The binder in this run covered a patch of strands and loops on a Deinococcus protein containing a peptidase S24/S26A/S26B/S26C domain. That surface mixes exposed aromatic rings and prolines with charged side chains and accessible backbone. The binder was a 71-residue minibinder made of two helices joined by a loop.

Target sequence: MYYPVGHVFPRSAPTYKPLFVSGIIYASPLEFPVTEWGWGVDFEPGSPLRLLPSQRTALTEAWLVSGDSMAPTIQSGDIVLINPSEAYSTHLPCAFQTPYGVMSKRRGVDRLGRNCLLSDNPDVPPFYELAEAVALGSIYAVYLGPRKIKRIS

Starting binder: DKEERIRLMENNIKQLDRKMKFLEEKFEYFKNYDVDEEDIEDAKQQVDFRLKELSNYKEKIKKMIEELKKQ

Folding the sequences together gives this model.
Amino acid sequence: MYYPVGHVFPRSAPTYKPLFVSGIIYASPLEFPVTEWGWGVDFEPGSPLRLLPSQRTALTEAWLVSGDSMAPTIQSGDIVLINPSEAYSTHLPCAFQTPYGVMSKRRGVDRLGRNCLLSDNPDVPPFYELAEAVALGSIYAVYLGPRKIKRIS
Amino acid sequence: DKEERIRLMENNIKQLDRKMKFLEEKFEYFKNYDVDEEDIEDAKQQVDFRLKELSNYKEKIKKMIEELKKQ
């Protein structure tokens, strides 16, 4: 059992399964970050993620984000937590599988009322090829470290 | 246009290959942390599932490219 310096945890502390980073989200279909392709991020490679039971379900996935299309909500290099059982959300970004890659986007409409996928970064245009976009899950948090998350709204 | 869509899909195939390498490499490092055997087995199952999913999707994209070239 791991004990932080200066703390003693009683035997009743919950057992947490470590979470493995199992995917990558590209911030746009055209973005290909040379220096941050899964090898250059600031976390130790392969390190387990430690979450409280209230911070995950059994189906929660952790994915590395590459690119800035969801900035400032999600930054390049962030590890995000994904709930596959809530593939569609009206208020969270979702991961979408497309022929061009996996993207993080919000469902929305453009200024003409057309359904599209929107980026939080205003410099990224809407994505309109909806027939080829399959929702993989909602992105509900950024992992900040053991038992620390920042929930996305 | 058709040629640009094909270029983007071919880029995604390269990305899928790199994702598979990423998963294999990160799993090798994951085994070296202070995690028990049950957690290693759980991660292995996730990696195996994801590798198969990525391989199947890569083949799907290749077929989509072939169909676009016939148009």
């Amino acid at each position: 059992m791991y004990y932080p310096v200066g703390h003693v945890f009683p035997r009743s502390a919950p057992t947490y399964k470590p979470l493995f980073v199992s995917g990558i989200i590209y911030a746009s279909p055209l973005e290909f970050p040379v220096t941050e392709w899964g090898w250059g991020v600031d976390f130790e490679p392969g390190s387990p993620l430690r979450l409280l039971p209230s911070q995950r379900t059994a189906l929660t996935e952790a994915w590395l984000v590459s690119g800035d299309s969801m900035a400032p909500t999600i930054q390049s290099g962030d590890i995000v937590l994904i709930n596959p059982s809530e593939a569609y959300s009206t208020h969270l970004p979702c991961a979408f599988q497309t022929p061009y890659g996996v993207m993080s986007k919000r469902r929305g409409v453009d200024r003409l009322g057309r359904n599209c996928l929107l980026s939080d970064n205003p410099d990224v245009p809407p994505f309109y090829e909806l027939a080829e976009a399959v929702a993989l899950g909602s992105i509900y948090a950024v992992y900040l470290g053991p038992r620390k998350i920042k929930r996305i709204s | 246009d058709k040629e640009e869509r094909i270029r983007l899909m071919e880029n995604n195939i390269k990305q899928l290959d790199r994702k598979m390498k990423f998963l294999e490499e990160k799993f090798e490092y994951f085994k070296n942390y202070d995690v028990d055997e049950e957690d290693i087995e759980d991660a292995k199952q996730q990696v195996d599932f994801r590798l198969k999913e990525l391989s199947n999707y890569k083949e799907k994209i290749k077929k989509m490219i072939e169909e676009l070239k016939k148009q």

At the outset, the binder's first helix ran from the target's Pro99 and Tyr100 to its Phe20, the loop lay near target Pro18 and Pro48, and the second helix returned past target Glu61 and Gln97. All structures and outcomes here came from computation, not from experiment. Each round's mutations were made on the baseline, meaning the best design so far.

## Round 1: Asp1Gly

Asp1Gly left predicted binding essentially unchanged, and the starting design remained the baseline. Neither residue made lasting contact with the target, so the charge at this end of the binder seemed to matter little.

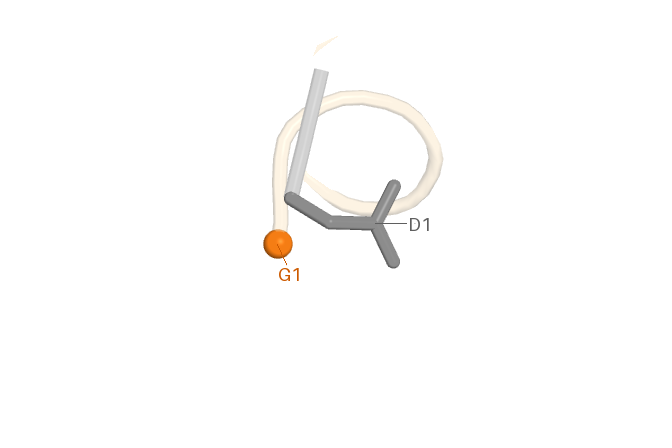
Asp1Gly, with no target residue near enough to draw; close-ups show the old side chain in gray, the new one in orange and target residues in blue. In every panel, a dashed line is a polar contact in that particular model; the text counts only contacts that most of the models share.

## Round 2: Arg5Pro

Arg5Pro ranked far lower and was dropped. In the first helix, Arg5 had formed a hydrogen bond with target Tyr100 and a salt bridge with target Glu129. Proline can do neither with its side chain and tends to disrupt helices. Either problem could explain why the variant had no reliable placement on the target.

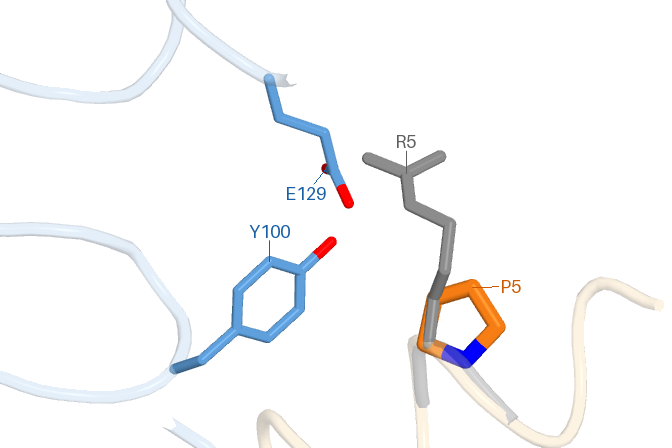
Arg5Pro overlaid on the baseline complex, with target Tyr100 and Glu129.

## Round 3: Gln15Ala and Val35Met

Together, Gln15Ala and Val35Met reduced predicted binding, and neither was kept. Gln15, in the first helix, had hydrogen-bonded to target Tyr26 and touched Phe32, while Val35, in the loop, had rested against target Pro18 and Pro48. The variant's position was uncertain, and the cost could have come from the lost polar group, the longer loop side chain or both.

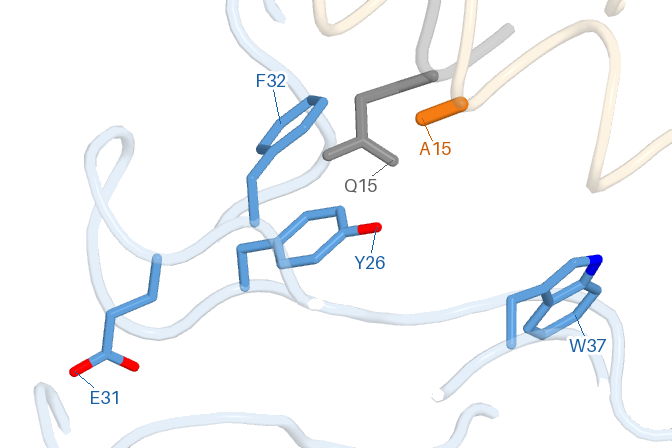
Gln15Ala, with target Tyr26, Glu31, Phe32 and Trp37.

## Round 4: Glu25Ser

The Glu25Ser variant ranked lower and was discarded. Glu25 sat in the first helix without any persistent target contact, yet the variant could not be placed with confidence. The contacts did not explain this.

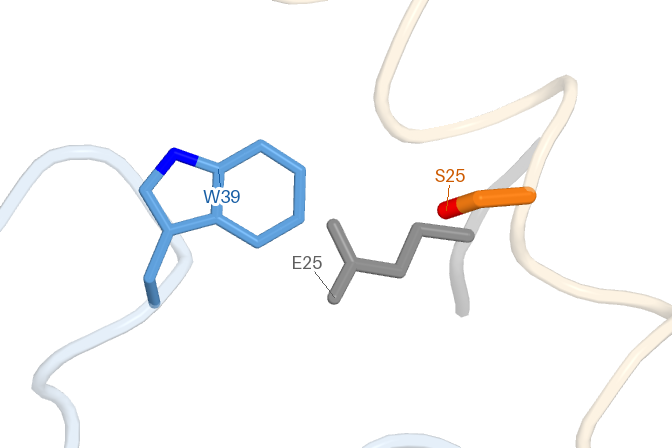
Glu25Ser overlaid on the baseline complex, with target Trp39.

## Round 5: Glu25Lys

Glu25Lys also reduced predicted binding and was not kept. Again, no dependable arrangement emerged. Lysine suits helices well, so helix preference alone was an unlikely cause. Both replacements removed a negative charge, which may have mattered indirectly.

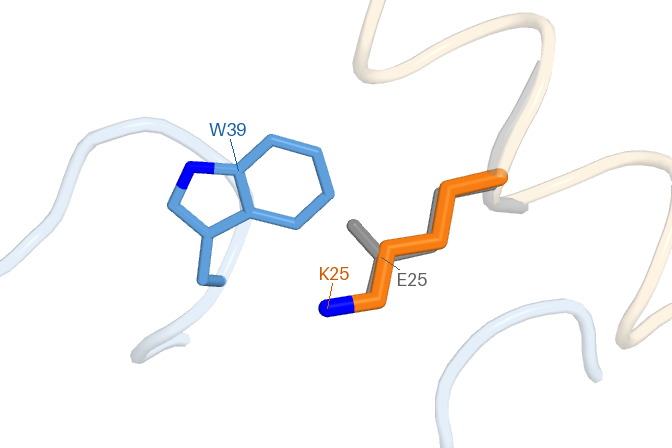
Glu25Lys overlaid on the baseline complex, with target Trp39.

## Round 6: Glu25Val, Phe30Trp and Asp34Leu

The combination of Glu25Val, Phe30Trp and Asp34Leu ranked lower, leaving the baseline as it was. Phe30, late in the first helix, had lain against target Phe20 and Pro48, and the backbone of loop residue Asp34 had hydrogen-bonded to target Arg50. The new complex was too uncertain to interpret. Since other replacements of Glu25 had hurt on their own, neither the larger ring nor the leucine could be singled out.

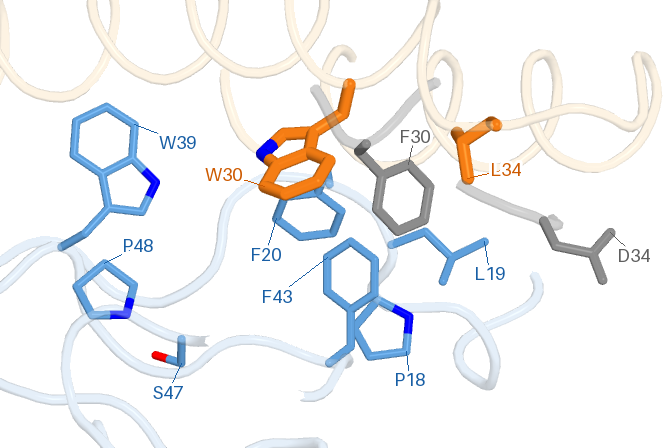
Phe30Trp and Asp34Leu, with target residues including Pro18, Phe20 and Pro48.

## Round 7: Met9Phe, Gln46Arg and Phe49Tyr

With Met9Phe, Gln46Arg and Phe49Tyr, predicted binding improved, and this variant became the baseline. In the first helix, Phe9 covered target Pro99 and Tyr100 as methionine had. In the second, position 49 had no consistent contact before or after.

Gln46 had only grazed target Ser22, whereas Arg46 lay against target Leu19 and hydrogen-bonded to the backbone of Ala58 and Thr60. Arginine's reach and hydrogen-bond donors suit exposed backbone carbonyls, though here it came close to the like charge of target Arg56. Binder Arg50 also gained contact with target Trp63, while binder Lys26 lost Trp39. Arg46 was a plausible contributor, but no mutation was tested alone.

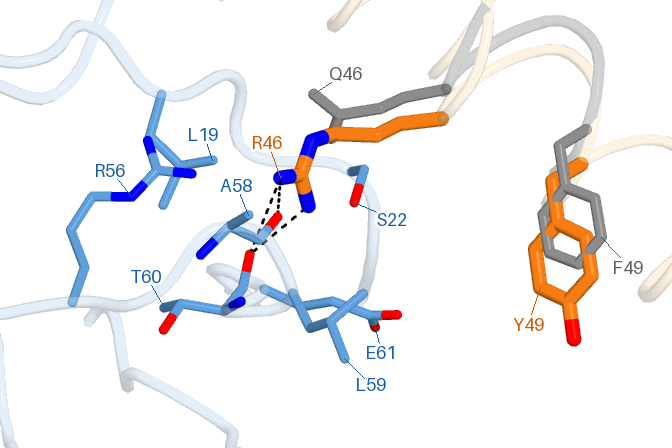
Gln46Arg and Phe49Tyr, with target residues including Leu19, Arg56, Ala58 and Thr60.

## Round 8: Leu16Asn

Leu16Asn ranked higher and was carried forward. Neither side chain at this first-helix position held on to the target, so the effect was presumably indirect. Neighboring Gln15 gained contact with target Glu31 and a hydrogen bond to the Phe32 backbone, while binder Asn12 stopped leaning on target Pro99. The helix may have settled a little differently.

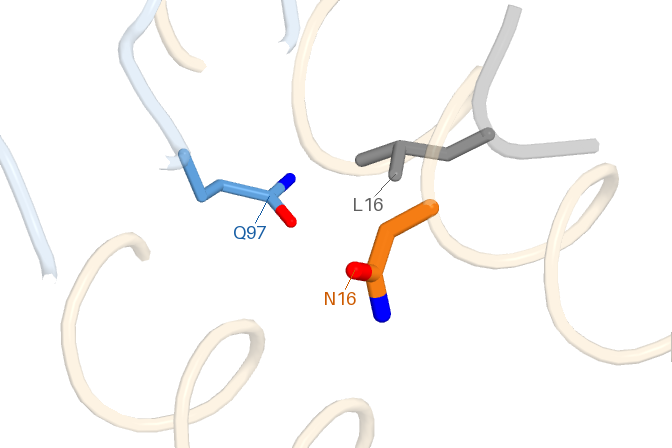
Leu16Asn, with target Gln97.

## Round 9: Tyr57Glu

Predicted binding was greatly reduced by Tyr57Glu, which was rejected. Tyr57, in the second helix, had rested on target Gln97, but glutamate found no stable partner. The binder shifted, and its Gln15 lost target Glu31 and Phe32. A broad ring probably suited this spot better than an acid, especially with target Glu132 in the area.

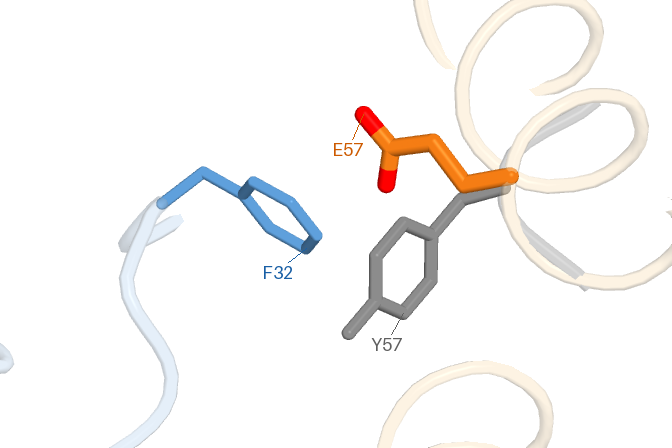
Tyr57Glu with the earlier binder overlaid on the new arrangement, and target Phe32.

## Round 10: Val35Phe

Val35Phe ranked lower and was set aside. Valine had sat against target Pro48, whereas the bigger ring reached Lys17 and Pro18 and the binder moved. Binder Asn12 regained target Pro99 and Lys26 hydrogen-bonded to the target's Val21 backbone, but binder Leu23, Lys26 and Phe30 lost target Ser22, Pro45 and Gly46, respectively. Extra bulk in the loop apparently unseated the adjoining helix.

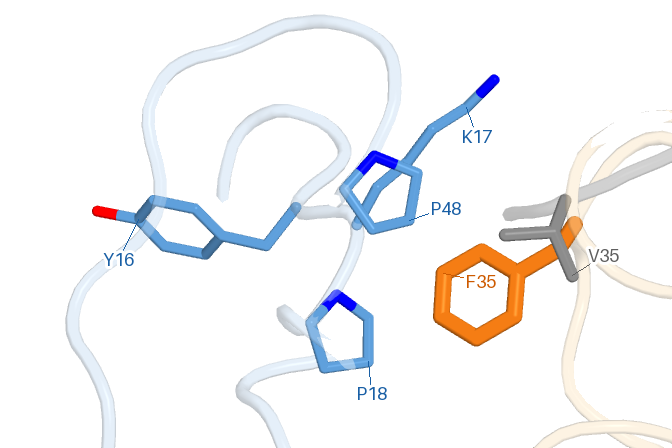
Val35Phe, with target Tyr16, Lys17, Pro18 and Pro48.

## Round 11: Phe22Arg

Phe22Arg sharply reduced predicted binding, so the baseline stood. Phe22, midway along the first helix, had nestled against target Phe32 and Trp37. The arginine variant had no trustworthy binding arrangement, suggesting that this nonpolar patch preferred a ring to a flexible, charged chain.

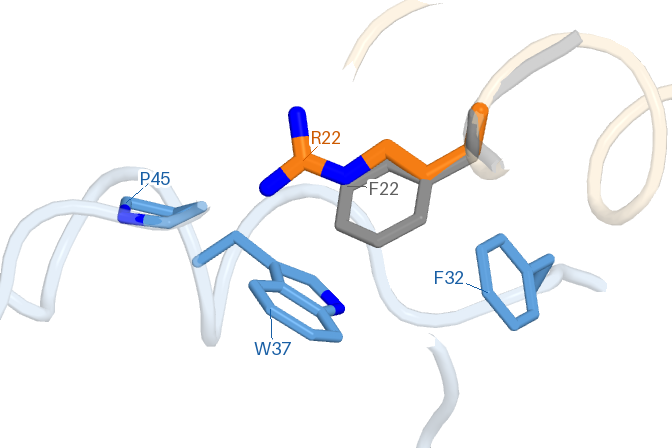
Phe22Arg overlaid on the baseline complex, with target Phe32, Trp37 and Pro45.

## Round 12: Val35Asn

Val35Asn ranked much lower and was not adopted. Where valine had sat firmly on target Pro48, asparagine only brushed Pro18 and Pro48. Binder Asn12 and Lys26 picked up target Pro99 and Val21, but Gln15 lost target Glu31 and Phe32, and Lys19 also lost Phe32. Taken with the phenylalanine result, this suggested that the prolines favored a partner both compact and nonpolar.

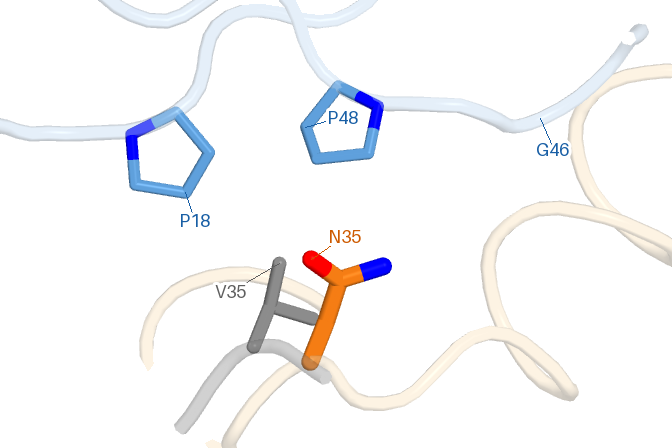
Val35Asn, with target Pro18, Gly46 and Pro48.

## Round 13: Asp42Tyr and Tyr57His

Pairing Asp42Tyr with Tyr57His, both in the second helix, reduced predicted binding greatly, and both were discarded. Asp42 had skimmed target Lys17 and Pro18, while Tyr42 hydrogen-bonded to the target's Ala58 backbone. His57 kept the contact with target Gln97 and added a hydrogen bond to the Thr98 backbone.

Other gains included a salt bridge from binder Arg46 to target Glu61, but binder Gln15 and Lys19 lost target Phe32. Added polar contacts did not guarantee a higher rank, and the contacts did not reveal which mutation was responsible.

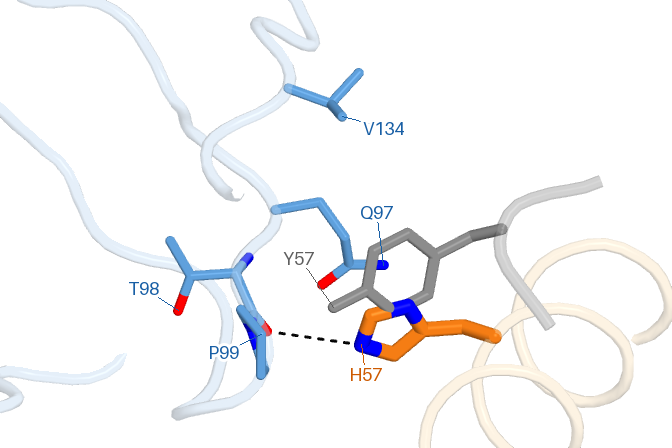
Tyr57His, with target Gln97, Thr98, Pro99 and Val134.

## Round 14: Arg5Lys and Arg46Ala

The variant carrying Arg5Lys and Arg46Ala ranked far lower and was abandoned. In the baseline, Arg5 had bonded with target Tyr100, Glu129 and Glu132, and Arg46 had met target Leu19 and the Thr60 backbone. Lysine keeps the charge but offers fewer hydrogen-bonding options, and alanine lacks the reach. Either change might account for the variant's poorly defined placement.

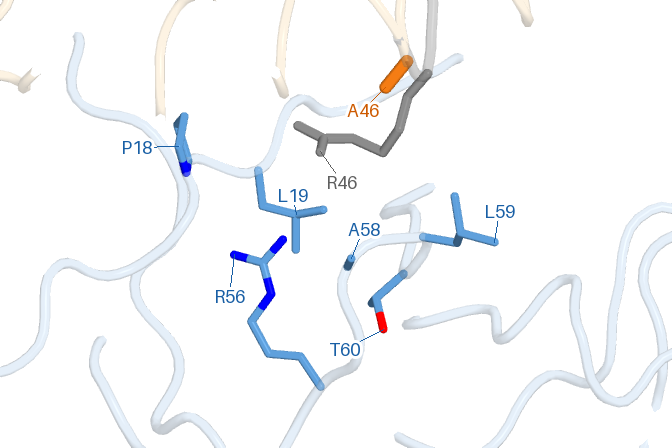
Arg46Ala, with target residues including Leu19, Arg56 and Thr60.

## Round 15: Arg5Leu, Phe22Ile and Arg50Met

Predicted binding was much reduced with Arg5Leu, Phe22Ile and Arg50Met, and none was retained. The mutations removed Arg5's salt bridges, the ring facing target Phe32 and Trp37, and the charge of binder Arg50, which had paired with target Glu61 while lying on Trp63. No convincing complex was predicted. Nonpolar chains cannot replace salt bridges, but the blame could not be divided.

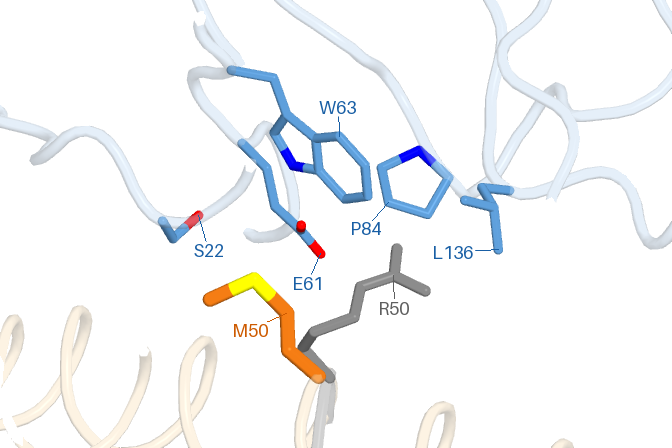
Arg50Met overlaid on the baseline complex, with target residues including Glu61, Trp63 and Leu136.

## Round 16: Asn12Ser and Met64Arg

Asn12Ser with Met64Arg ranked far higher and became the baseline. In the first helix, Asn12 had hydrogen-bonded to the backbone of target Pro99, whereas the smaller serine sat against that proline. In the second, Met64 had touched target Glu132, and arginine kept that contact while adding a salt bridge.

Binder Lys19 gained target Val102, and Phe22 gained target Ser22 and Gly23. Meanwhile, Arg5 lost its hydrogen bond to target Tyr100, and Gln15 lost Glu31 and Phe32. Charge pairing and a closer fit were both reasonable explanations, but were not tested separately.

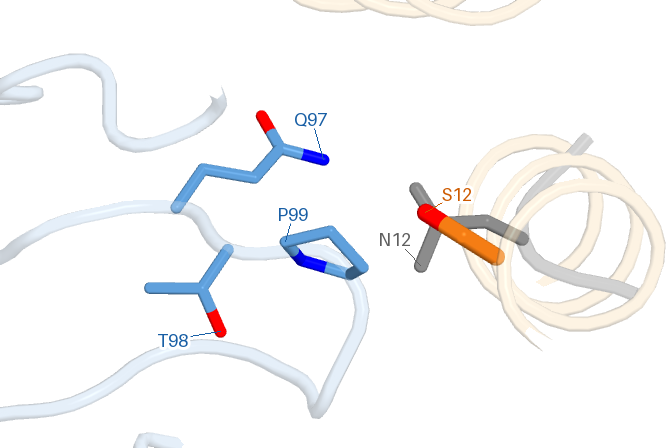
Asn12Ser, with target Gln97, Thr98 and Pro99.

## Round 17: Arg5Pro, Lys26Phe and Arg46Ile

Introducing Arg5Pro, Lys26Phe and Arg46Ile strongly reduced predicted binding, and the baseline was kept. Arg5 had paired with target Glu129 and Glu132, Lys26 had lain along target Phe20 and Pro45, and Arg46 had hydrogen-bonded to the target's Pro18 and Thr60 backbone. The variant could not be positioned reliably. Arg5Pro had been very damaging alone, so little could be learned about the other mutations.

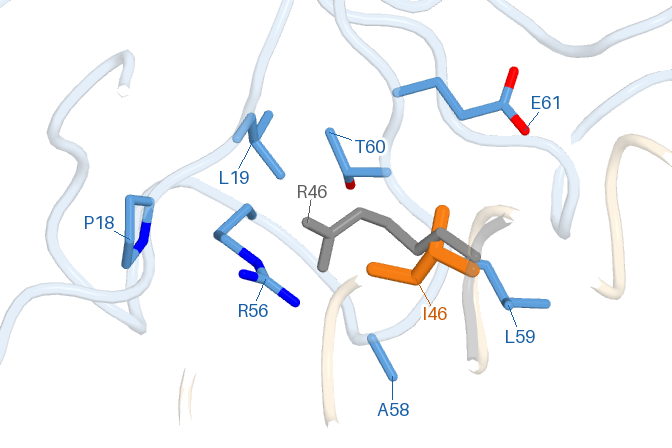
Arg46Ile overlaid on the baseline complex, with target residues including Pro18, Leu19 and Thr60.

## What the target wants

The best design came from round 16 and carried Met9Phe, Asn12Ser, Leu16Asn, Gln46Arg, Phe49Tyr and Met64Arg. It ranked far higher than the start, with a confidently predicted interface.

Final binder: DKEERIRLFENSIKQNDRKMKFLEEKFEYFKNYDVDEEDIEDAKQRVDYRLKELSNYKEKIKKRIEELKKQ

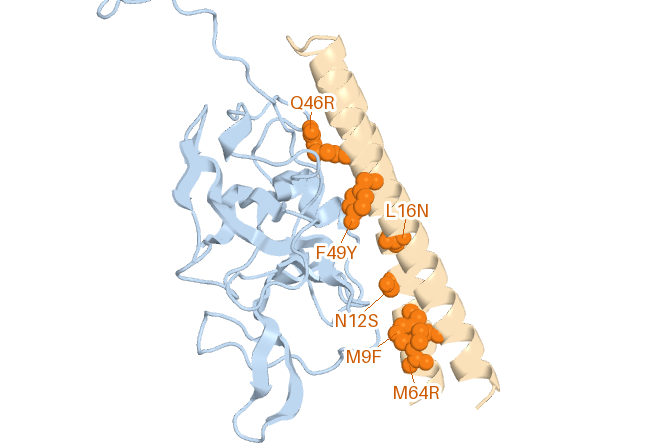
The final complex, with the target in pale blue, the binder in pale orange and the changed side chains as orange spheres.

The predictions favored positive side chains facing the target's acids: binder Arg5 at Glu129 and Glu132, Arg64 at Glu132, and Arg50 at Glu61. Binder Arg46 supplied a long hydrogen-bond donor for the target backbone at Pro18 and Thr60. Most of these were changed only in combination, so their individual value remained uncertain.

The rest of the modelled interface relied largely on nonpolar fit. Binder Leu8, Phe9 and the small Ser12 surrounded target Pro99, while Leu23, Phe27, Phe30 and Val47 gathered around target Phe20. The predictions favored a ring at binder position 22, finally against target Ser22 to Ile24, tyrosine at 57 beside target Gln97, and compact valine at 35 against target Pro48.

They disfavored proline at binder position 5, arginine at 22, a bulky or polar residue at 35, and glutamate at 57. Positions without direct contacts counted too: the predictions preferred keeping the binder's Glu25, and asparagine over leucine at 16.